Designing a minibinder against a Catenibacterium DUF739 protein

Our target is a DUF739 family protein from Catenibacterium sp., or possibly one domain of it.

Target sequence: MNEEISFDYSSLRGKIIEQFGTIKNFSEKWGHSYNTVSRKLNNKVSFSLQDIKETSKLLNIEPDEVPKYFFNLKVYKNKL

We begin with this 82-residue minibinder: MSEELLEEFDEFLLELLIEIVRHLVRSLWRKKRAENGEGDLDEDDKERIVEILRKAADFDAEEYEEEFERIYRAVVEEERRR

Structure prediction before any mutation:
């Protein structure tokens, strides 16, 4: 029974594209390399609370919307 | 006014933490009810929330311990009184 915590960032990616056009443009505005941001969006490196605060302000995400973008858990269960 | 700016930073972070904890408490409580039909969150559930926060948000439980405890108790009490 392996339970790995990972998040579905599809909504966050969509919000980024809507407002910045590309992940690269967003990373430049946020002040981080594209590689760093890409790794966070791929569950290789976590978003810190500071990261979430900064990105939420850039994207106009209200605190009550944060779970929708950052804590949308992937629940993975194989049938059979 | 400068103090207001500092409070805004602290207030936003506090508000963010409150919303995350509320979301996680609701998720775990719903799961526990589905499994047992009833039951309160326990210390293992609380530690599970800390684990999720540490992994998902790089949350430093020692740095924010007092704030987390206050928030957790308030959220759990709120959900219990529903």
């Amino acid at each position: 029974m392996n339970e790995e915590i990972s998040f579905d960032y599809s909504s966050l990616r969509g919000k980024i594209i809507e407002q910045f056009g590309t992940i690269k443009n967003f990373s430049e505005k946020w002040g981080h390399s594209y590689n760093t941001v890409s790794r966070k969006l791929n569950n290789k490196v976590s978003f810190s609370l500071q990261d979430i605060k900064e990105t939420s302000k850039l994207l106009n995400i209200e605190p009550d919307e944060v779970p929708k973008y950052f804590f949308n858990l992937k629940v993975y269960k194989n049938k059979l | 006014m400068s103090e207001e700016l500092l409070e805004e930073f602290d207030e936003f972070l506090l508000e963010l933490l409150i919303e995350i904890v509320r979301h996680l408490v609701r998720s775990l409580w719903r799961k526990k009810r589905a499994e047992n039909g009833e039951g309160d969150l326990d210390e293992d559930d609380k530690e599970r929330i800390v684990e999720i926060l540490r992994k998902a948000a790089d949350f430093d439980a020692e740095e924010y311990e007092e704030e987390f405890e206050r928030i957790y108790r308030a959220v759990v009490e709120e959900e219990r009184r529903r």

The target's site includes helical residues such as Leu49, Ile52, Lys53, Pro63, Val66 and Pro67, and loop residues such as Ile5, Phe7, Phe47 and Phe71. All structures and effects here come from prediction rather than measurement, and real binding may differ.

Each round makes substitutions in the reference, our best design so far. Substituted residues belong to the binder, and the partners they touch belong to the target.

1. We open with F12W+I20R, in the binder's second helix, where Phe12 rests on Lys53 and Pro63, and Ile20 on Phe71. The modelled interaction gets much weaker, with no reliable placement of the binder. Burying a charge beside Phe71 could be costly, though the larger tryptophan may also contribute.

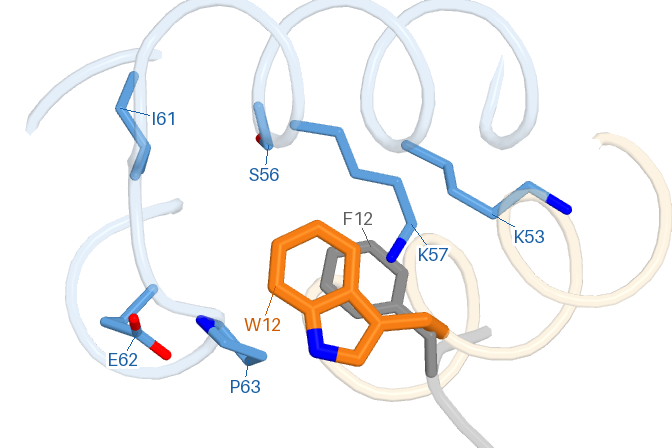
F12W overlaid on the reference pose near target Lys53 and Pro63, with the old side chain gray, the new one orange and target residues blue. Throughout, dashed lines are the polar contacts of just the one model drawn; the text counts only contacts that most of the models share.

2. I52F+K55A takes us to the third helix. The binder's Ile52 grazes Ile5, and Lys55 lies against that same residue. This is a poorer predicted binder, and its docking is uncertain. The ring may crowd the loop, or alanine may give up useful packing from lysine's long carbon chain.

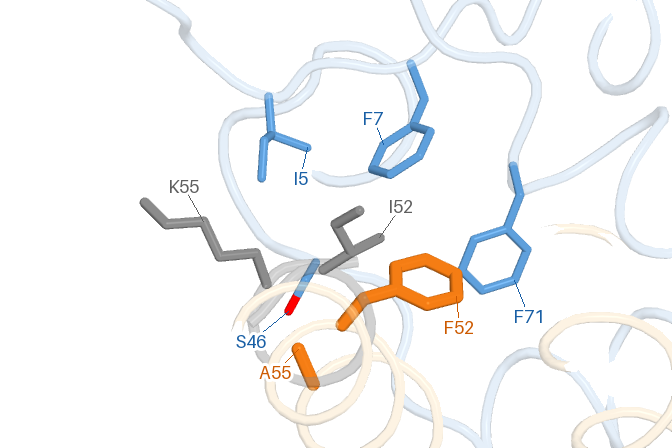
I52F+K55A overlaid on the reference pose, near target Ile5 and Phe7.

3. In L13F+E15R, both on the second helix, the outgoing leucine touches Leu49 and the glutamate touches Pro63. The modelled interaction is essentially unchanged. Both contacts survive, and Arg15 adds a salt bridge to Glu62, perhaps worth little because water competes for surface charges.

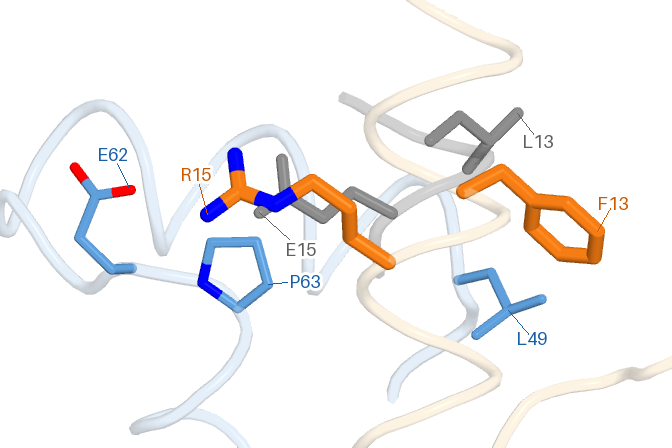
L13F+E15R with target Leu49, Glu62 and Pro63.

4. Next comes I20F+A56I. Ile20 meets Phe71, while Ala56, on the third helix, sits against Phe7 and Phe71. The modelled interaction gets weaker, and no dependable pose emerges. Both substitutions add bulk near the same ring, so crowding is plausible.

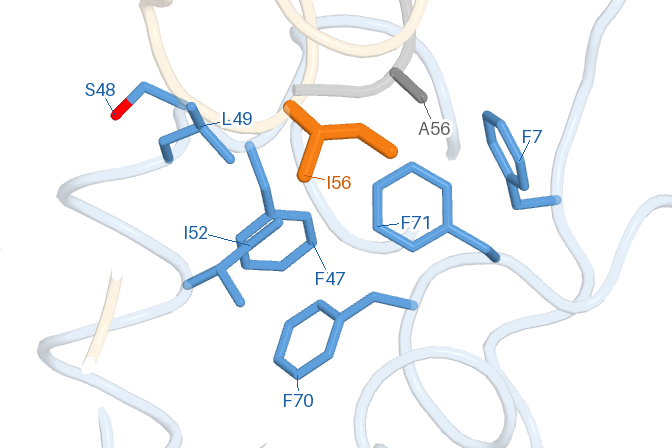
A56I overlaid on the reference pose, among target Phe7, Phe47 and Phe71.

5. D58T+F59I alters the loop after the third helix, where Asp58 contacts Ser48 and Phe59 only brushes Leu49. Predicted binding holds level. Thr58 keeps Ser48, Ile59 settles onto Leu49, and the binder's Leu16 also reaches Lys53 and Pro63. The extra contacts bring no evident benefit.

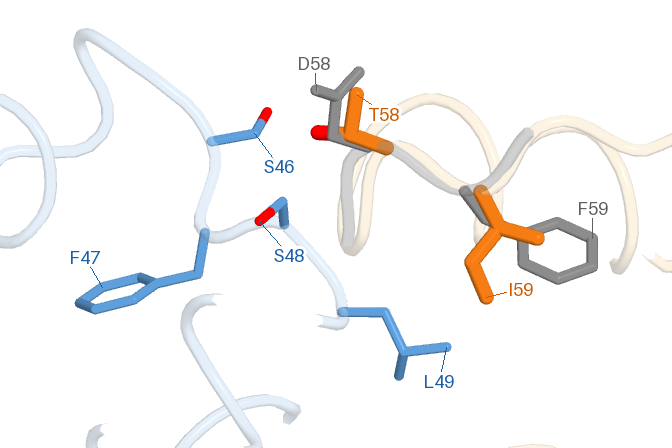
D58T+F59I beside target Ser48 and Leu49.

6. With E15R+I20P, we replace the glutamate on Pro63 and the isoleucine on Phe71. The result is a poorer predicted binder that cannot be placed with confidence. Since round 3 tolerated Arg15, suspicion falls on proline, which lacks the backbone hydrogen that a helix needs.

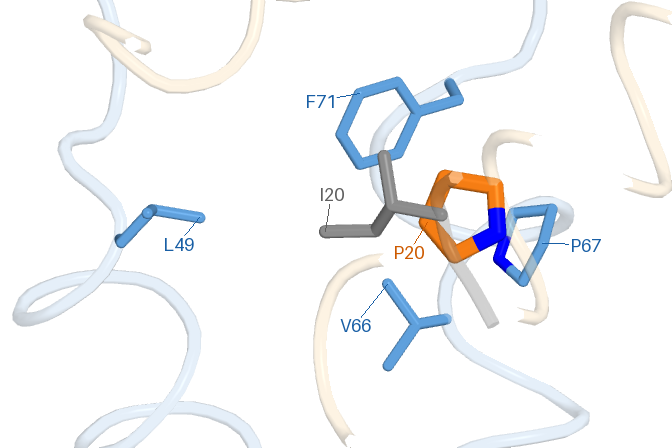
I20P near target Val66, Pro67 and Phe71.

7. Now take I20M+H23R, a helical turn apart, where Ile20 covers Phe71 and His23 leans on Pro67. The modelled interaction gets weaker, leaving the pose unresolved. Two flexible chains may fit less snugly than a branched residue and a ring, but we cannot separate their effects.

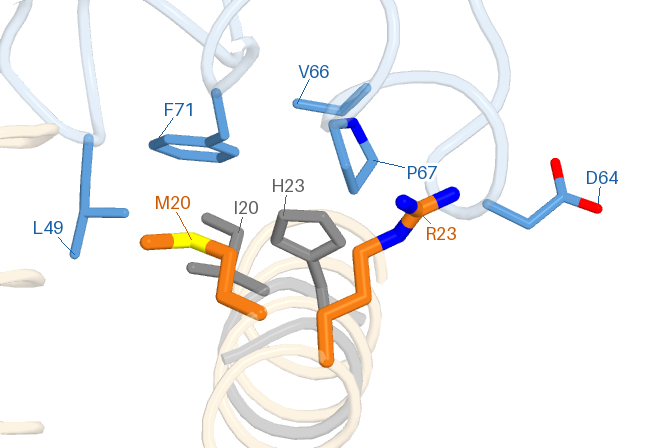
I20M+H23R with target Val66, Pro67 and Phe71.

8. E15A+R48M changes Glu15, on Pro63, and Arg48, a third-helix residue with no lasting partner. There is little difference in the modelled interaction. Met48 finds Tyr76, while Ala15 has no steady contact and the binder's Asp58 leaves Ser48. These changes may cancel, or each may matter little.

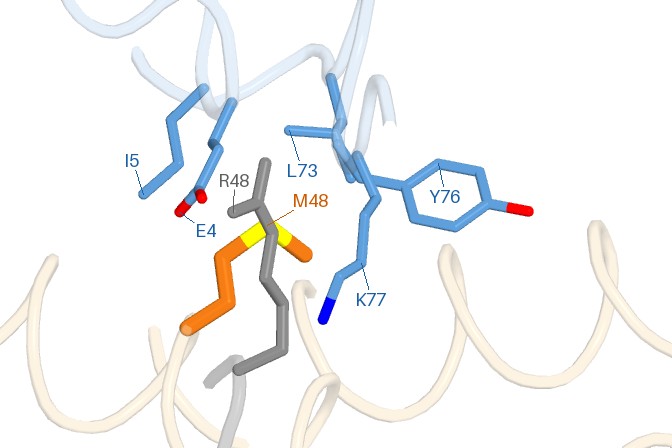
R48M near target Tyr76, with the old binder overlaid on the new pose.

9. For L16K+R48Y, we start from Leu16, in the second helix against the target's Ile52 and Val66, and the unengaged Arg48. This is a far poorer predicted binder, without a trustworthy pose. A charge among those hydrophobic partners is the likelier cause, although tyrosine is not tested alone.

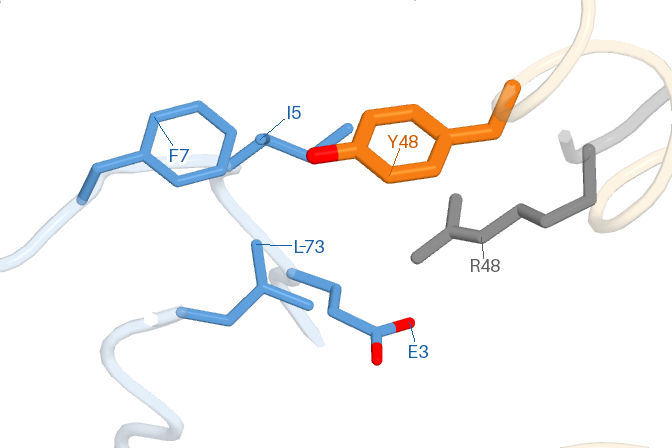
R48Y overlaid on the reference pose, near target Ile5, Phe7 and Leu73.

10. L16I+E19S stays within the second helix: Leu16 touches the target's Ile52 and Val66, and Glu19 touches Pro63 and Asp64. The modelled interaction gets stronger, and this design becomes the reference. Ile16 keeps both partners and adds Lys53 and Pro63. Ser19 hydrogen-bonds to the Pro63 backbone and meets Pro67. The binder's Leu13 also gains Lys53, and its Ile20 gains Val66. The helix may seat better, and removing a negative charge beside Asp64 could help, but the credit belongs to the pair.

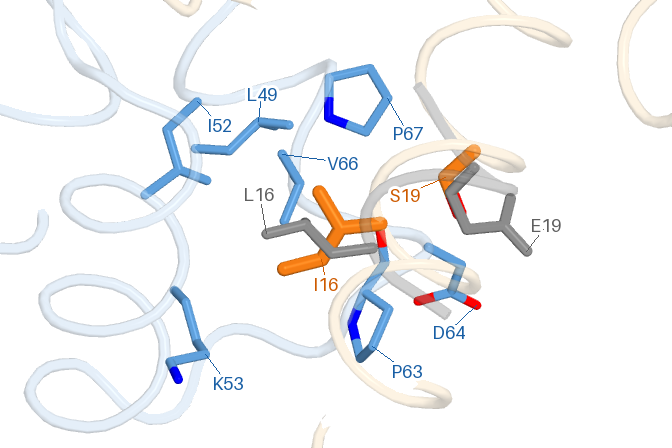
L16I+E19S among target Ile52, Lys53, Pro63, Val66 and Pro67.

11. From this reference we try I16Q+L28W. Ile16 contacts the target's Ile52, Lys53, Pro63 and Val66, and Leu28, further along the helix, touches Leu80. Predicted binding stays about the same. Trp28 has no regular partner, while Gln16 keeps Pro63 and hydrogen-bonds to the Leu49 backbone. That bond may offset lost packing, so position 16 need not be strictly hydrophobic.

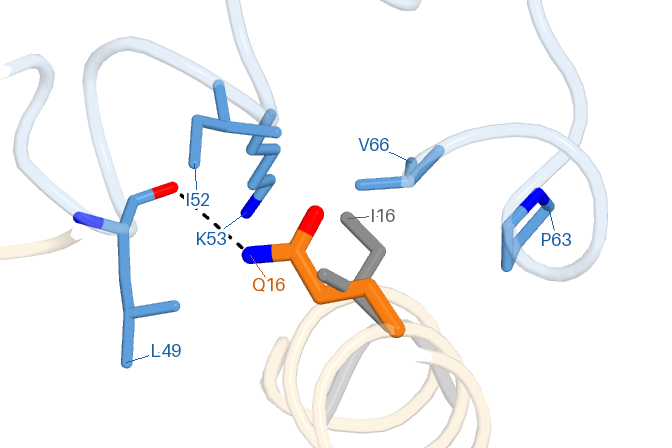
I16Q with target Leu49, Ile52, Pro63 and Val66.

12. F12A+F59Y replaces two phenylalanines, one lying across Lys53, Lys57 and Pro63, the other on Leu49. The modelled interaction hardly moves. Ala12 retains only Lys53, Tyr59 just skims Leu49, and the binder's Ile52 loses Ile5. The contacts do not explain why these losses cost so little.

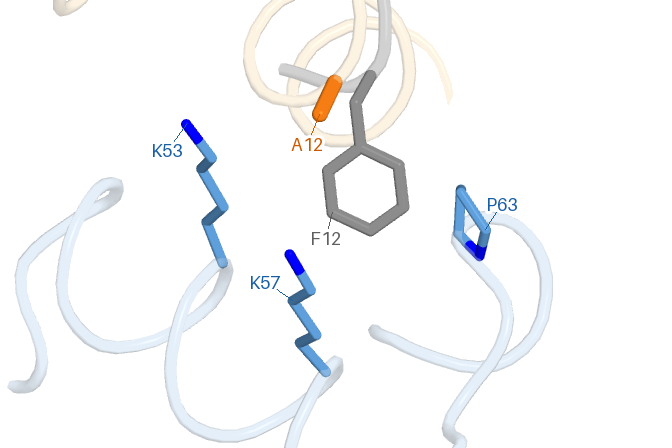
F12A near target Lys53, Lys57 and Pro63.

13. I16Y+L53Y involves both helices: Ile16 sits among the target's Ile52, Lys53, Pro63 and Val66, and Leu53 rests on Phe71. We get a much poorer predicted binder, with no convincing docked arrangement. Either tyrosine may be too bulky for its place.

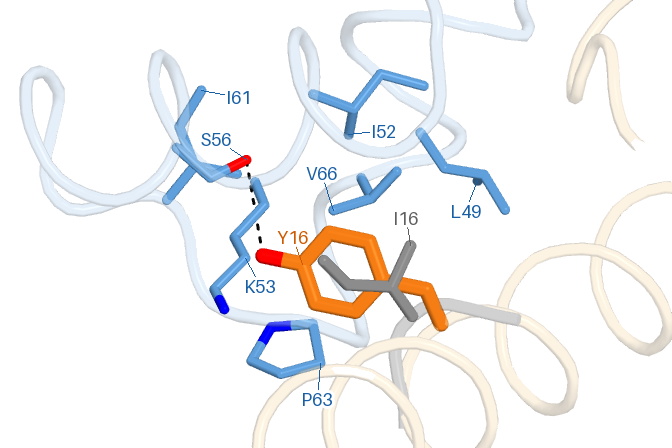
I16Y against target Ile52, Lys53, Pro63 and Val66.

14. Consider E15R+A56G, with Glu15 on Pro63 and Ala56 against Phe7 and Phe71. The modelled interaction gets much stronger, giving a new reference that also retains L16I+E19S. Arg15 stays on Pro63, and Gly56 lightly touches the target's Phe7, Phe47, Ile52 and Phe71. Nearby, the binder's Ile52 gains Leu73, Lys55 gains Phe7, and Ala57 gains Phe71. Losing a methyl group may let the third helix approach more closely. That would fit round 4 and the neutral result with Arg15 in round 3, although glycine is never tested alone.

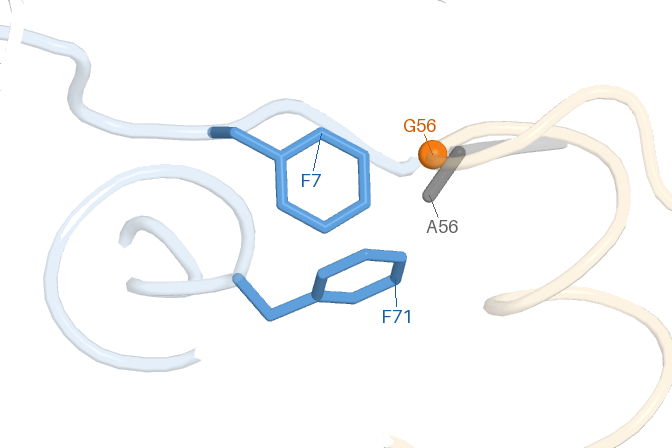
A56G facing target Phe7 and Phe71.

15. In I20Y+F59Y, the old isoleucine spans Val66 and Phe71, and the old phenylalanine lies on Leu49. This variant is a far poorer predicted binder. Tyr20 keeps Phe71 but loses Val66, and Tyr59 only grazes Leu49. The binder's Phe9 gains Lys53, but its Asp10 loses a salt bridge to that lysine, its Ile52 leaves Phe71, and its Lys55 leaves Phe7. Round 12 tolerated Tyr59, so the ring at position 20 probably disturbs the fit.

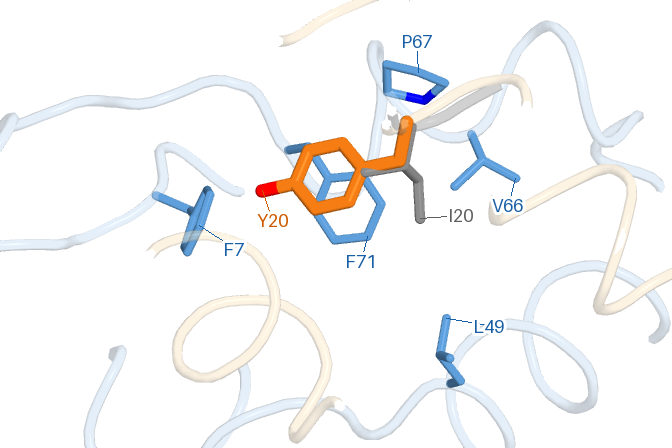
I20Y near target Val66, Pro67 and Phe71.

16. L13Q+S19Q replaces Leu13, on Leu49 and Lys53, and Ser19, which touches Pro67 and bonds to the Pro63 backbone. The modelled interaction is comparable, and the reference stands. Gln13 keeps Leu49 and hydrogen-bonds to Gln50, while Gln19 lies along Pro63, Asp64 and Pro67 without serine's bond. The binder's Phe9 gains Leu49, but its Ala57 and Phe59 lose that contact, and Ala57 also leaves Phe71. Gains and losses apparently balance.

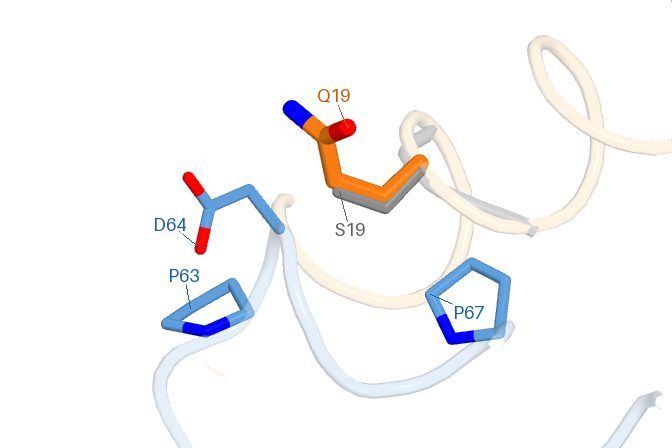
S19Q beside target Pro63, Asp64 and Pro67.

The best design overall comes from round 14. It carries E15R+L16I+E19S+A56G, has a confidently modelled interface, and is a far better predicted binder than the start.

Final sequence: MSEELLEEFDEFLLRILISIVRHLVRSLWRKKRAENGEGDLDEDDKERIVEILRKGADFDAEEYEEEFERIYRAVVEEERRR

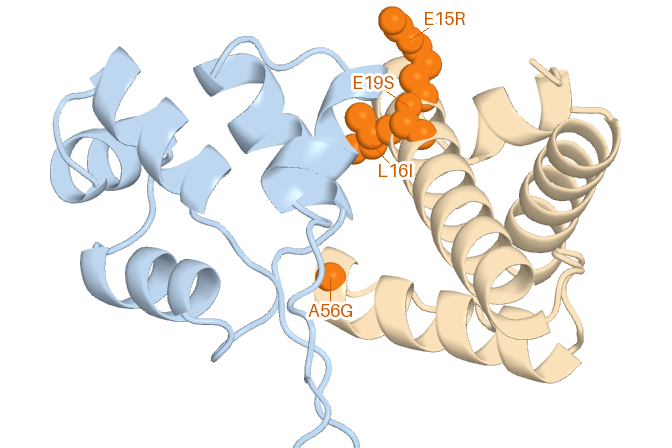
The final complex, with the target pale blue, the binder pale orange and side chains that differ from the start as orange spheres.

So what does this target want? The predictions favor two helices fitted closely against a largely hydrophobic surface. On the binder's second helix, they favor isoleucine at 16, against the target's Ile52, Pro63 and Val66, paired with serine at 19, which bonds to the Pro63 backbone. Glutamine is tolerated at either. Isoleucine at 20 covers Val66 and Phe71, and every variant replacing it is a poorer predicted binder, though each has a second substitution.

On the third helix, the predictions favor glycine at 56, introduced alongside Arg15, with the binder's Ile52 and Lys55 packing on the target's Ile5 and Phe7. The binder's Ala57 and Asp58 add backbone hydrogen bonds to the target's Leu49 and Phe47. Binder positions 12, 13, 15, 58 and 59 appear more permissive. What the predictions discourage is positive charge or aromatic bulk at 16 and 20, proline at 20, and larger side chains crowding the target's Phe7 and Phe71.